Biochemist: The target is a molecular chaperone, or possibly one domain of it: MTRLTKIEKETIVLFNEGEDKANIYTHNAGLKKRLAAFAKKYPDLCRLEKSNVQGGVSYVLAKFRLSIRFLPPYSEERRQKASEYAKKHGLNSQQGYCDNQG

The starting binder is: SEEEREFPLEDAEDGEMEVTIRLENGVVTVSTDAGTMTAQVSPGAQVAVVFRQLDGRLRVRIQELPS

Computed backbone of the complex, before any changes:
């Protein structure tokens, strides 16, 4: 059944200069969440048109500047930024001293 | 009527690349943090902008479709 091995990486935006709406089709999980949230907040500008059993969704958007964000898959930089933040907050534990009196 | 370009996702701030799409006066503009691409399209043409992630790069194709 699942022969769409690259479905999570392809997004298609279709539009036409003479139309006031555009169509976006995507399997991208992050974009699906953003489209759903946008359609909930601005139903006059964005609505779900259809979905399929392969996990693809199609939304109709009012024709305007569309901002789409793409995440690199598990980039090492993102992991290191998160680890660095945790180290800064986790490294404040001082073994052998009790400034917090506890 | 067809343009294709790749943008490195590793240059994106905060690990996300923001892409905006604009169509004005027969010119499709796709703007990213790493650069901008444009393509001219025929009046009234159907246009597809196809995004595909490949190995930490974002491939963007602007393609005029037959009606």
């Amino acid at each position: 059944m699942t022969r769409l091995t690259k479905i999570e990486k392809e997004t298609i935006v279709l539009f036409n200069e003479g139309e006031d709406k555009a169509n976006i089709y995507t399997h991208n999980a992050g974009l699906k969440k953003r489209l759903a949230a946008f359609a909930k907040k601005y139903p006059d500008l964005c609505r779900l048109e259809k979905s399929n059993v392969q996990g693809g969704v199609s939304y109709v958007l009012a024709k305007f500047r569309l901002s789409i964000r793409f995440l690199p898959p598990y980039s090492e930089e993102r992991r290191q930024k998160a680890s660095e933040y945790a180290k800064k907050h986790g490294l404040n534990s001082q073994q052998g001293y009790c400034d917090n009196q506890g | 009527s067809e343009e294709e370009r790749e943008f490195p996702l590793e240059d994106a701030e905060d690990g996300e690349m923001e892409v905006t799409i604009r169509l004005e006066n027969g010119v499709v503009t796709v703007s990213t943090d790493a650069g901008t691409m444009t393509a001219q399209v025929s009046p009234g043409a159907q246009v597809a902008v196809v995004f595909r992630q490949l190995d930490g790069r974002l491939r963007v194709r602007i393609q005029e479709l037959p009606s």

Structural biologist: All structures and binding outcomes here are computed predictions, not assay measurements.

Biochemist: What does E24R do to the binder?

Structural biologist: Predicted affinity is essentially unchanged, so the swap is dropped. Binder Glu24 has no lasting target contact, and arginine only grazes target Glu17, despite their opposite charges.

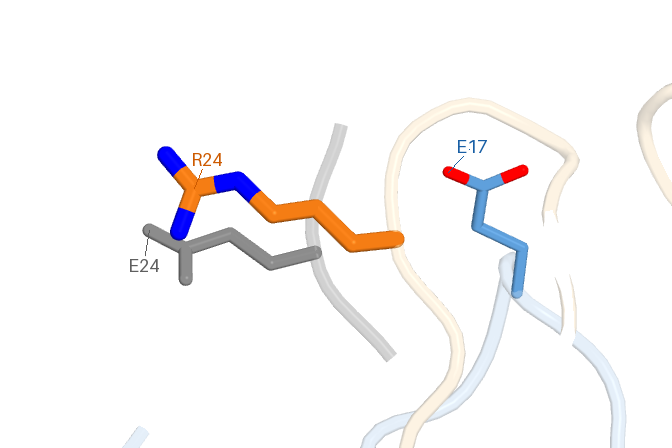
E24R near target Glu17, with the old side chain gray, the new one orange and the target blue. Here and below, any dashes link polar atoms that lie close in one sampled model; only those that persist from model to model count as bonds in the text.

Biochemist: What about I21P?

Structural biologist: Predicted affinity is much higher, making this the best design so far. Binder Ile21, in strand 2, lies against target Val13 and Phe15 and shares a backbone hydrogen bond with Leu66. Proline gives up that bond and nestles against target Phe15 and Leu66. Meanwhile, binder Gln46 gains a hydrogen bond to target Asn16, and binder Val28 leaves target Phe15. The rigid ring may hold the strand in a shape suited to this hydrophobic patch.

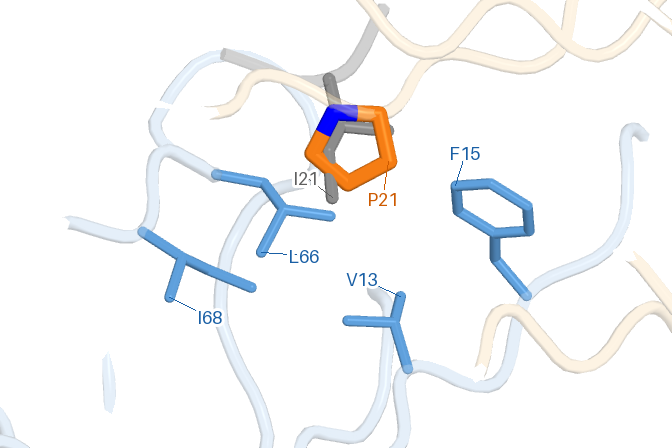
I21P with target Val13, Phe15, Leu66 and Ile68.

Biochemist: How does N25F/F51P fare on that background?

Structural biologist: It comes out far behind in the prediction, with no reliable binding arrangement. Beforehand, binder Asn25 makes a backbone hydrogen bond to target Glu17, while binder Phe51, in strand 5, pairs its backbone with target Thr11 and rests against Thr11, Ile68 and Phe70. Proline lacks both the aromatic ring and the backbone NH, a plausible cause, though N25F may contribute.

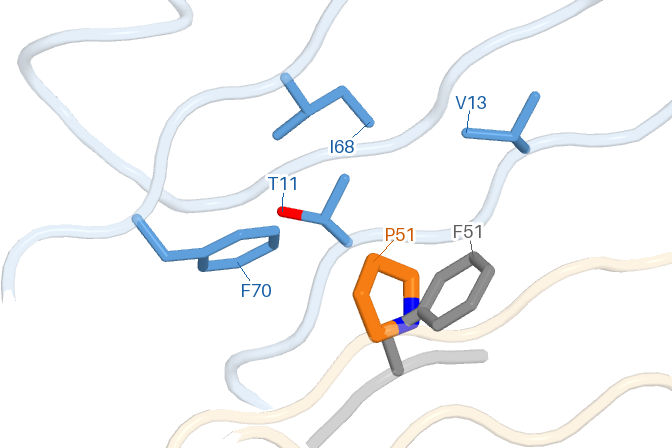
F51P with target Thr11, Val13, Ile68 and Phe70.

Biochemist: And A45H/Q46V?

Structural biologist: The modelled interface deteriorates. Binder loop position 45 skims target Phe15 and Asn16 with either side chain, but valine at 46 cannot reproduce glutamine's hydrogen bond to target Asn16. That loss could explain it, although neither swap is seen alone.

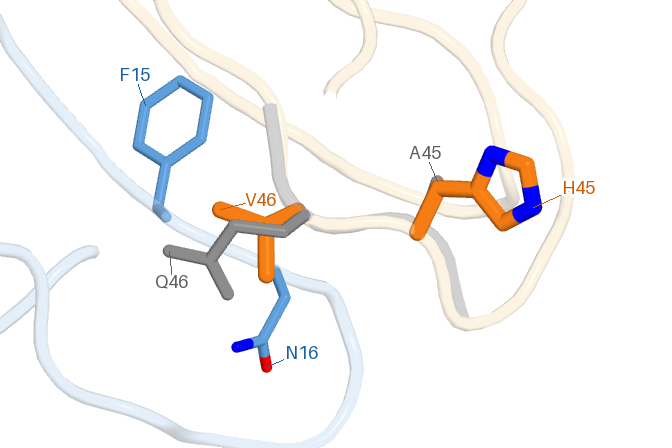
A45H/Q46V by target Phe15 and Asn16, with the old binder overlaid on the new pose.

Biochemist: What happens with R22Q?

Structural biologist: Predicted affinity is lower. Binder Arg22, in strand 2, brushes target Phe15; glutamine brushes Phe64 as well, and binder Val28 returns to target Phe15. These contacts don't explain the decline.

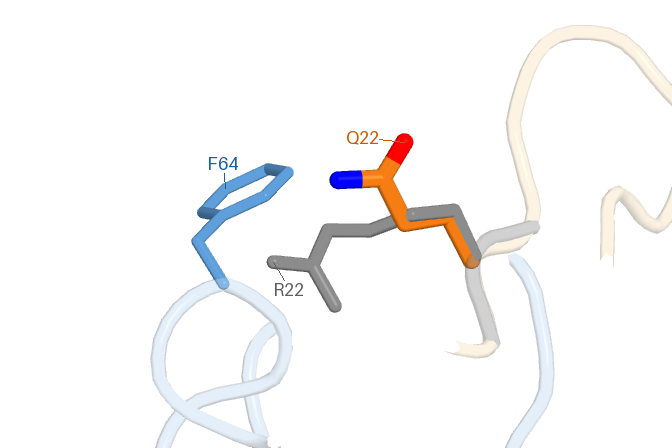
R22Q by target Phe64, with the old binder overlaid on the new pose.

Biochemist: How about the mutant M17E/P21I/F51L?

Structural biologist: It is expected to reduce affinity sharply. Binder position 17 keeps its backbone bond to target Phe70. Restoring binder Ile21 trades target Leu66 for Val13, while the binder regains its Val28 contact and loses its Gln46 hydrogen bond. Leucine at 51 no longer reaches target Ile68. Undoing the proline probably costs much, and the other swaps may add to it.

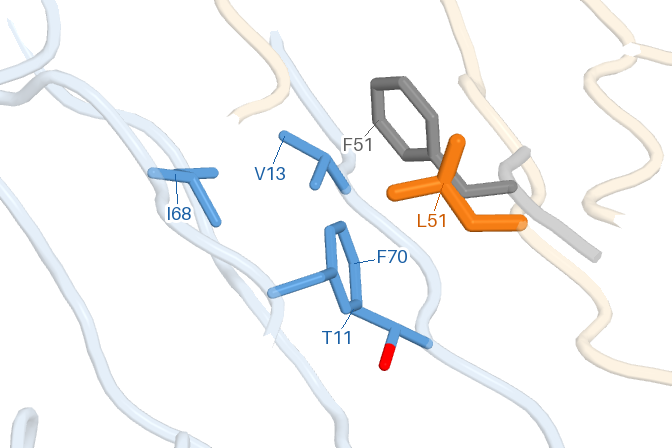
F51L with target Thr11, Val13, Ile68 and Phe70.

Biochemist: What comes of D14I/L58M?

Structural biologist: That mutant falls behind in the prediction. Binder loop position 14 has no persistent target contact either way, and methionine at 58, in strand 6, meets target Phe70 as leucine does. Binder Glu18 stops packing against target Arg69, but which swap is responsible is unclear.

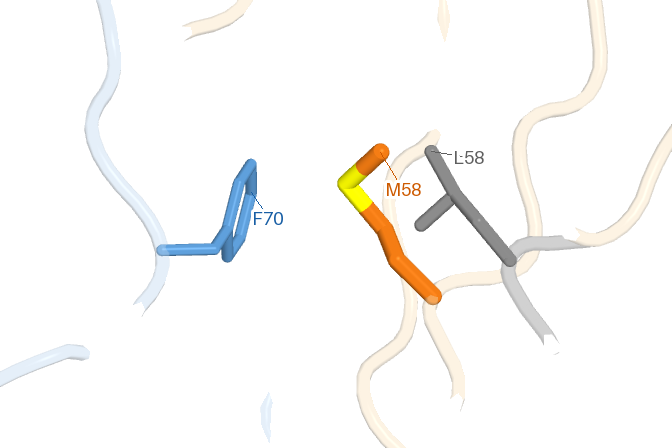
L58M beside target Phe70.

Biochemist: And R22P?

Structural biologist: The modelled interface deteriorates markedly. Proline presses more closely against target Phe15 than arginine does, but the binder shifts. Its Gly15 and Met17 gain contacts with target Phe70, and its Val28 with target Phe15. However, binder Leu23 loses target Phe15 and Asn16, and binder Glu18 loses its packing against target Arg69. Consecutive prolines may distort strand 2.

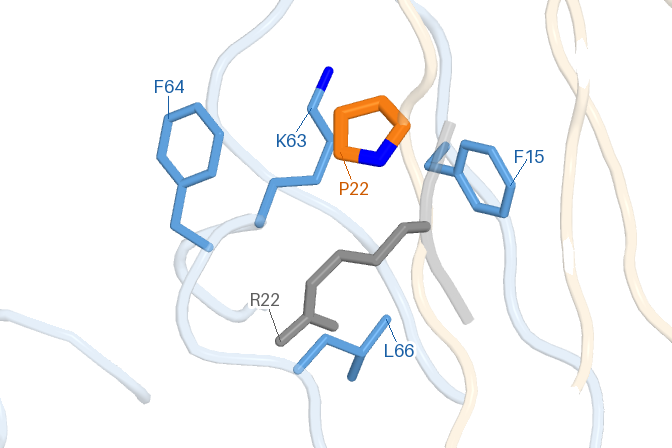
R22P with target Phe15, Lys63, Phe64 and Leu66.

Biochemist: Where does N25D/F51V land?

Structural biologist: Far behind in the prediction. Binder Asp25 keeps the loop's backbone bond to target Glu17 but brings two negative charges together. Binder Val51 retains the backbone pairing and the contact with target Phe70, yet loses the packing against Thr11 and Ile68. Repulsion, an underfilled hydrophobic site or both could be responsible.

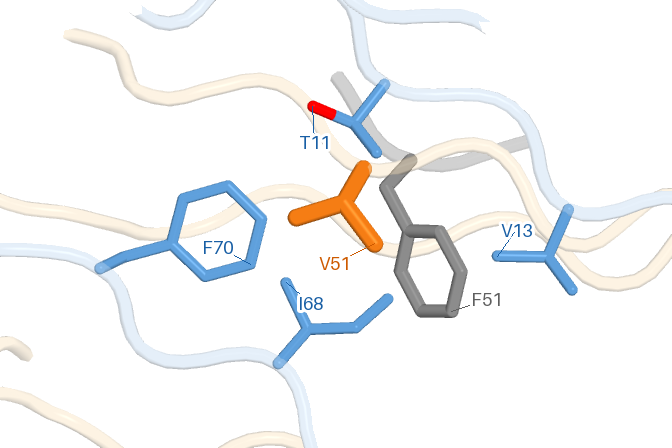
F51V with target Thr11, Val13, Ile68 and Phe70.

Biochemist: What does E18Q/F51S give?

Structural biologist: Much lower predicted affinity, and the binder cannot be placed with confidence. In the best design so far, binder Glu18 hydrogen-bonds to target Ser67 and lies against Arg69. Glutamine removes the negative charge beside that arginine, while small, polar serine presumably cannot replace the hydrophobic bulk of binder Phe51. Their effects can't be separated.

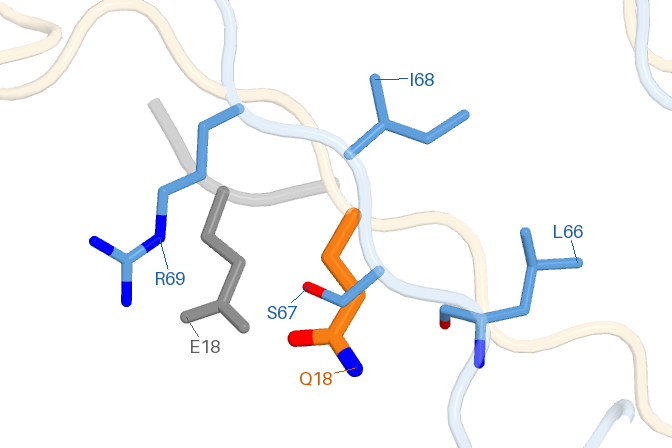
E18Q overlaid on the earlier design's pose, with target Leu66, Ser67, Ile68 and Arg69.

Biochemist: How about T20I/L23I?

Structural biologist: The modelled interface improves, and both swaps join I21P in the best design so far. Binder Thr20 only skims target Leu66 and Ser67, whereas isoleucine settles against Ser67. Binder Ile23 keeps leucine's contacts with target Phe15, Asn16 and Glu17 and adds Lys63. Binder Val28 also regains target Phe15. Isoleucine suits strands, and the pair may fit the surface more snugly.

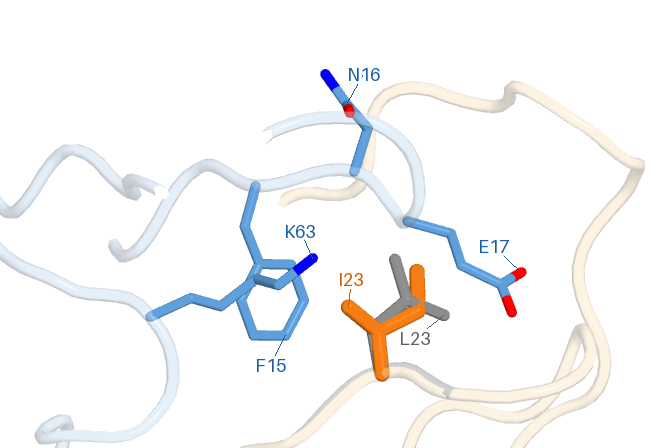
L23I by target Phe15, Asn16, Glu17 and Lys63, with the old binder overlaid on the new pose.

Biochemist: What follows from D14N?

Structural biologist: It comes out about level in the prediction and isn't kept. Neither aspartate nor asparagine in this binder loop engages the target steadily.

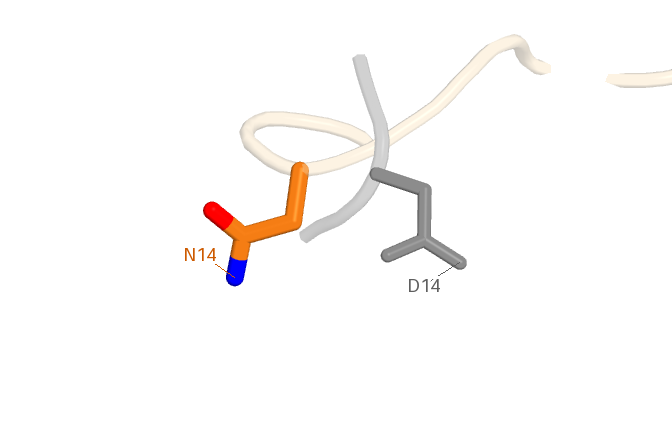
D14N, with no target residue near enough to draw.

Biochemist: And E16D/G26N?

Structural biologist: Predicted affinity hardly moves, so neither swap stays. Binder Glu16 forms salt bridges with target Arg34 and Arg69 and touches Leu71; the shorter aspartate merely rests against Arg69. Binder position 26 keeps its backbone bond to target Glu17. The salt bridges appear dispensable, unless G26N compensates.

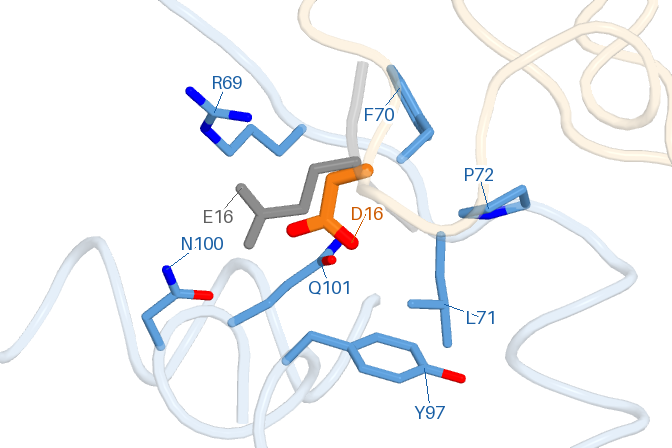
E16D with nearby target residues, including Arg69, Phe70, Leu71 and Pro72.

Biochemist: What about L9M/D14N/Q46E?

Structural biologist: This mutant is expected to enhance affinity and becomes the best design so far. Binder Leu9, in a loop, contacts target Pro72; the longer, flexible methionine also reaches Phe70. Binder Glu46 preserves the hydrogen bond to target Asn16, and binder Asn14 still has no steady partner. D14N alone changes little, which points toward the other swaps, perhaps through the added hydrophobic contact.

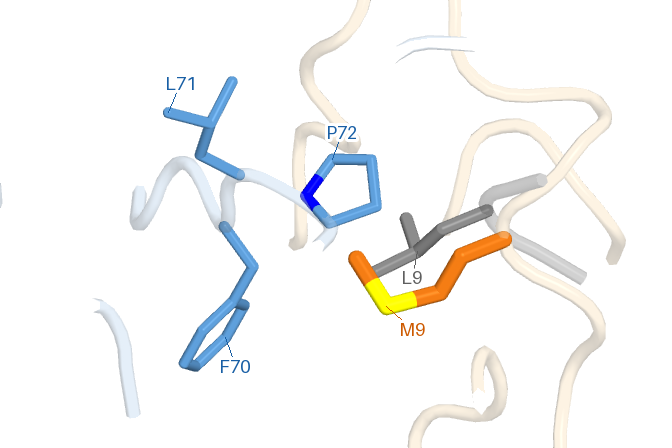
L9M with target Phe70, Leu71 and Pro72.

Biochemist: What does L54D do?

Structural biologist: Predicted affinity stays much the same, and the swap is left out. Although it sits in binder strand 5, neither side chain makes sustained contact with the target.

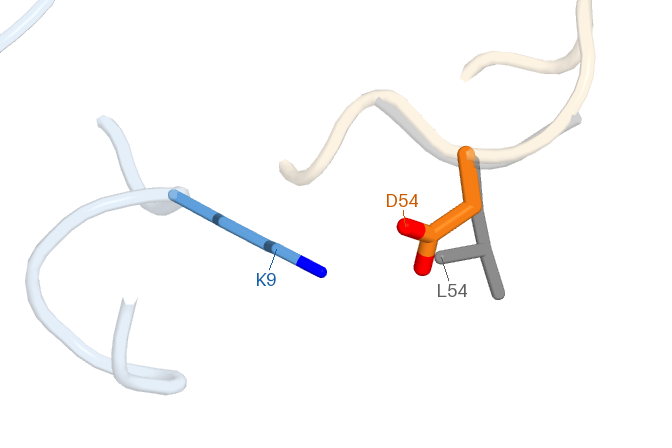
L54D near target Lys9.

Biochemist: How does G15D/R22S/E46Q fare?

Structural biologist: Predicted affinity is far lower. In the best design so far, binder Arg22 hydrogen-bonds to the backbone of target Lys63, Phe64 and Leu66; serine just lies against Phe64. Binder position 15 still touches the target only lightly, and 46 keeps its hydrogen bond. Also lost are binder Glu18's salt bridge to target Arg69 and the contacts of binder Met9 and Ile23 with target Pro72 and Asn16, respectively. Losing arginine's reach is a plausible cause, though it isn't isolated here.

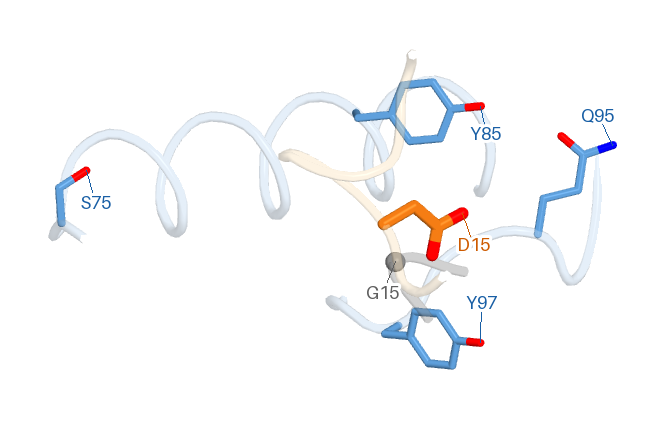
G15D with target Ser75, Tyr85, Gln95 and Tyr97.

Biochemist: Which design is best overall?

Structural biologist: The one carrying L9M/D14N/T20I/I21P/L23I/Q46E, with a confidently modelled interface and far higher predicted affinity than the start: SEEEREFPMEDAENGEMEVIPRIENGVVTVSTDAGTMTAQVSPGAEVAVVFRQLDGRLRVRIQELPS

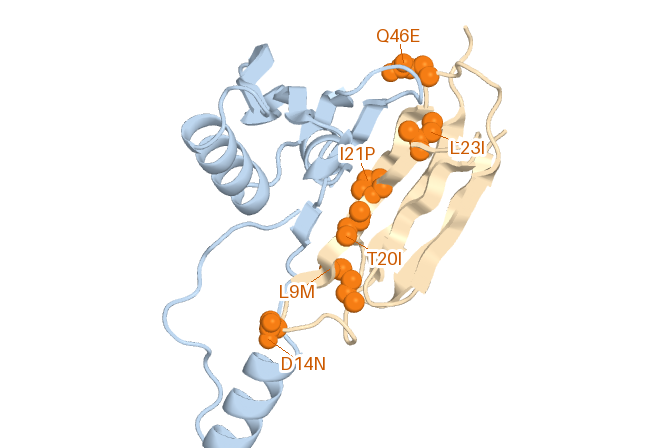
The final complex, with the target pale blue, the binder pale orange and side chains that differ from the start as orange spheres.

Biochemist: So what does this target want from a binder?

Structural biologist: The predictions favor two stretches of backbone pairing: binder Met17 and Val19 with target Phe70 and Ile68, and binder Val47, Val49 and Phe51 with target Phe15, Val13 and Thr11.

They also favor hydrophobic cover for those two target phenylalanines. Binder Pro21, Ile23, Val28, Val47 and Val49 surround target Phe15, while binder Met9, Val19, Phe51 and Leu58 meet target Phe70. Proline at 21 has the clearest support; the isoleucines at 20 and 23 and methionine at 9 come out ahead only as parts of combinations. Among the binder's polar positions, the preference seems to be arginine at 22, glutamate at 18 beside target Arg69, and a hydrogen-bonding side chain at 46 for target Asn16.

The predictions argue against proline at binder position 22 and, less certainly, an acid at 25 beside target Glu17. A large aromatic residue at 51 looks worth keeping, since every mutant replacing it falls far behind, though each carries other swaps too.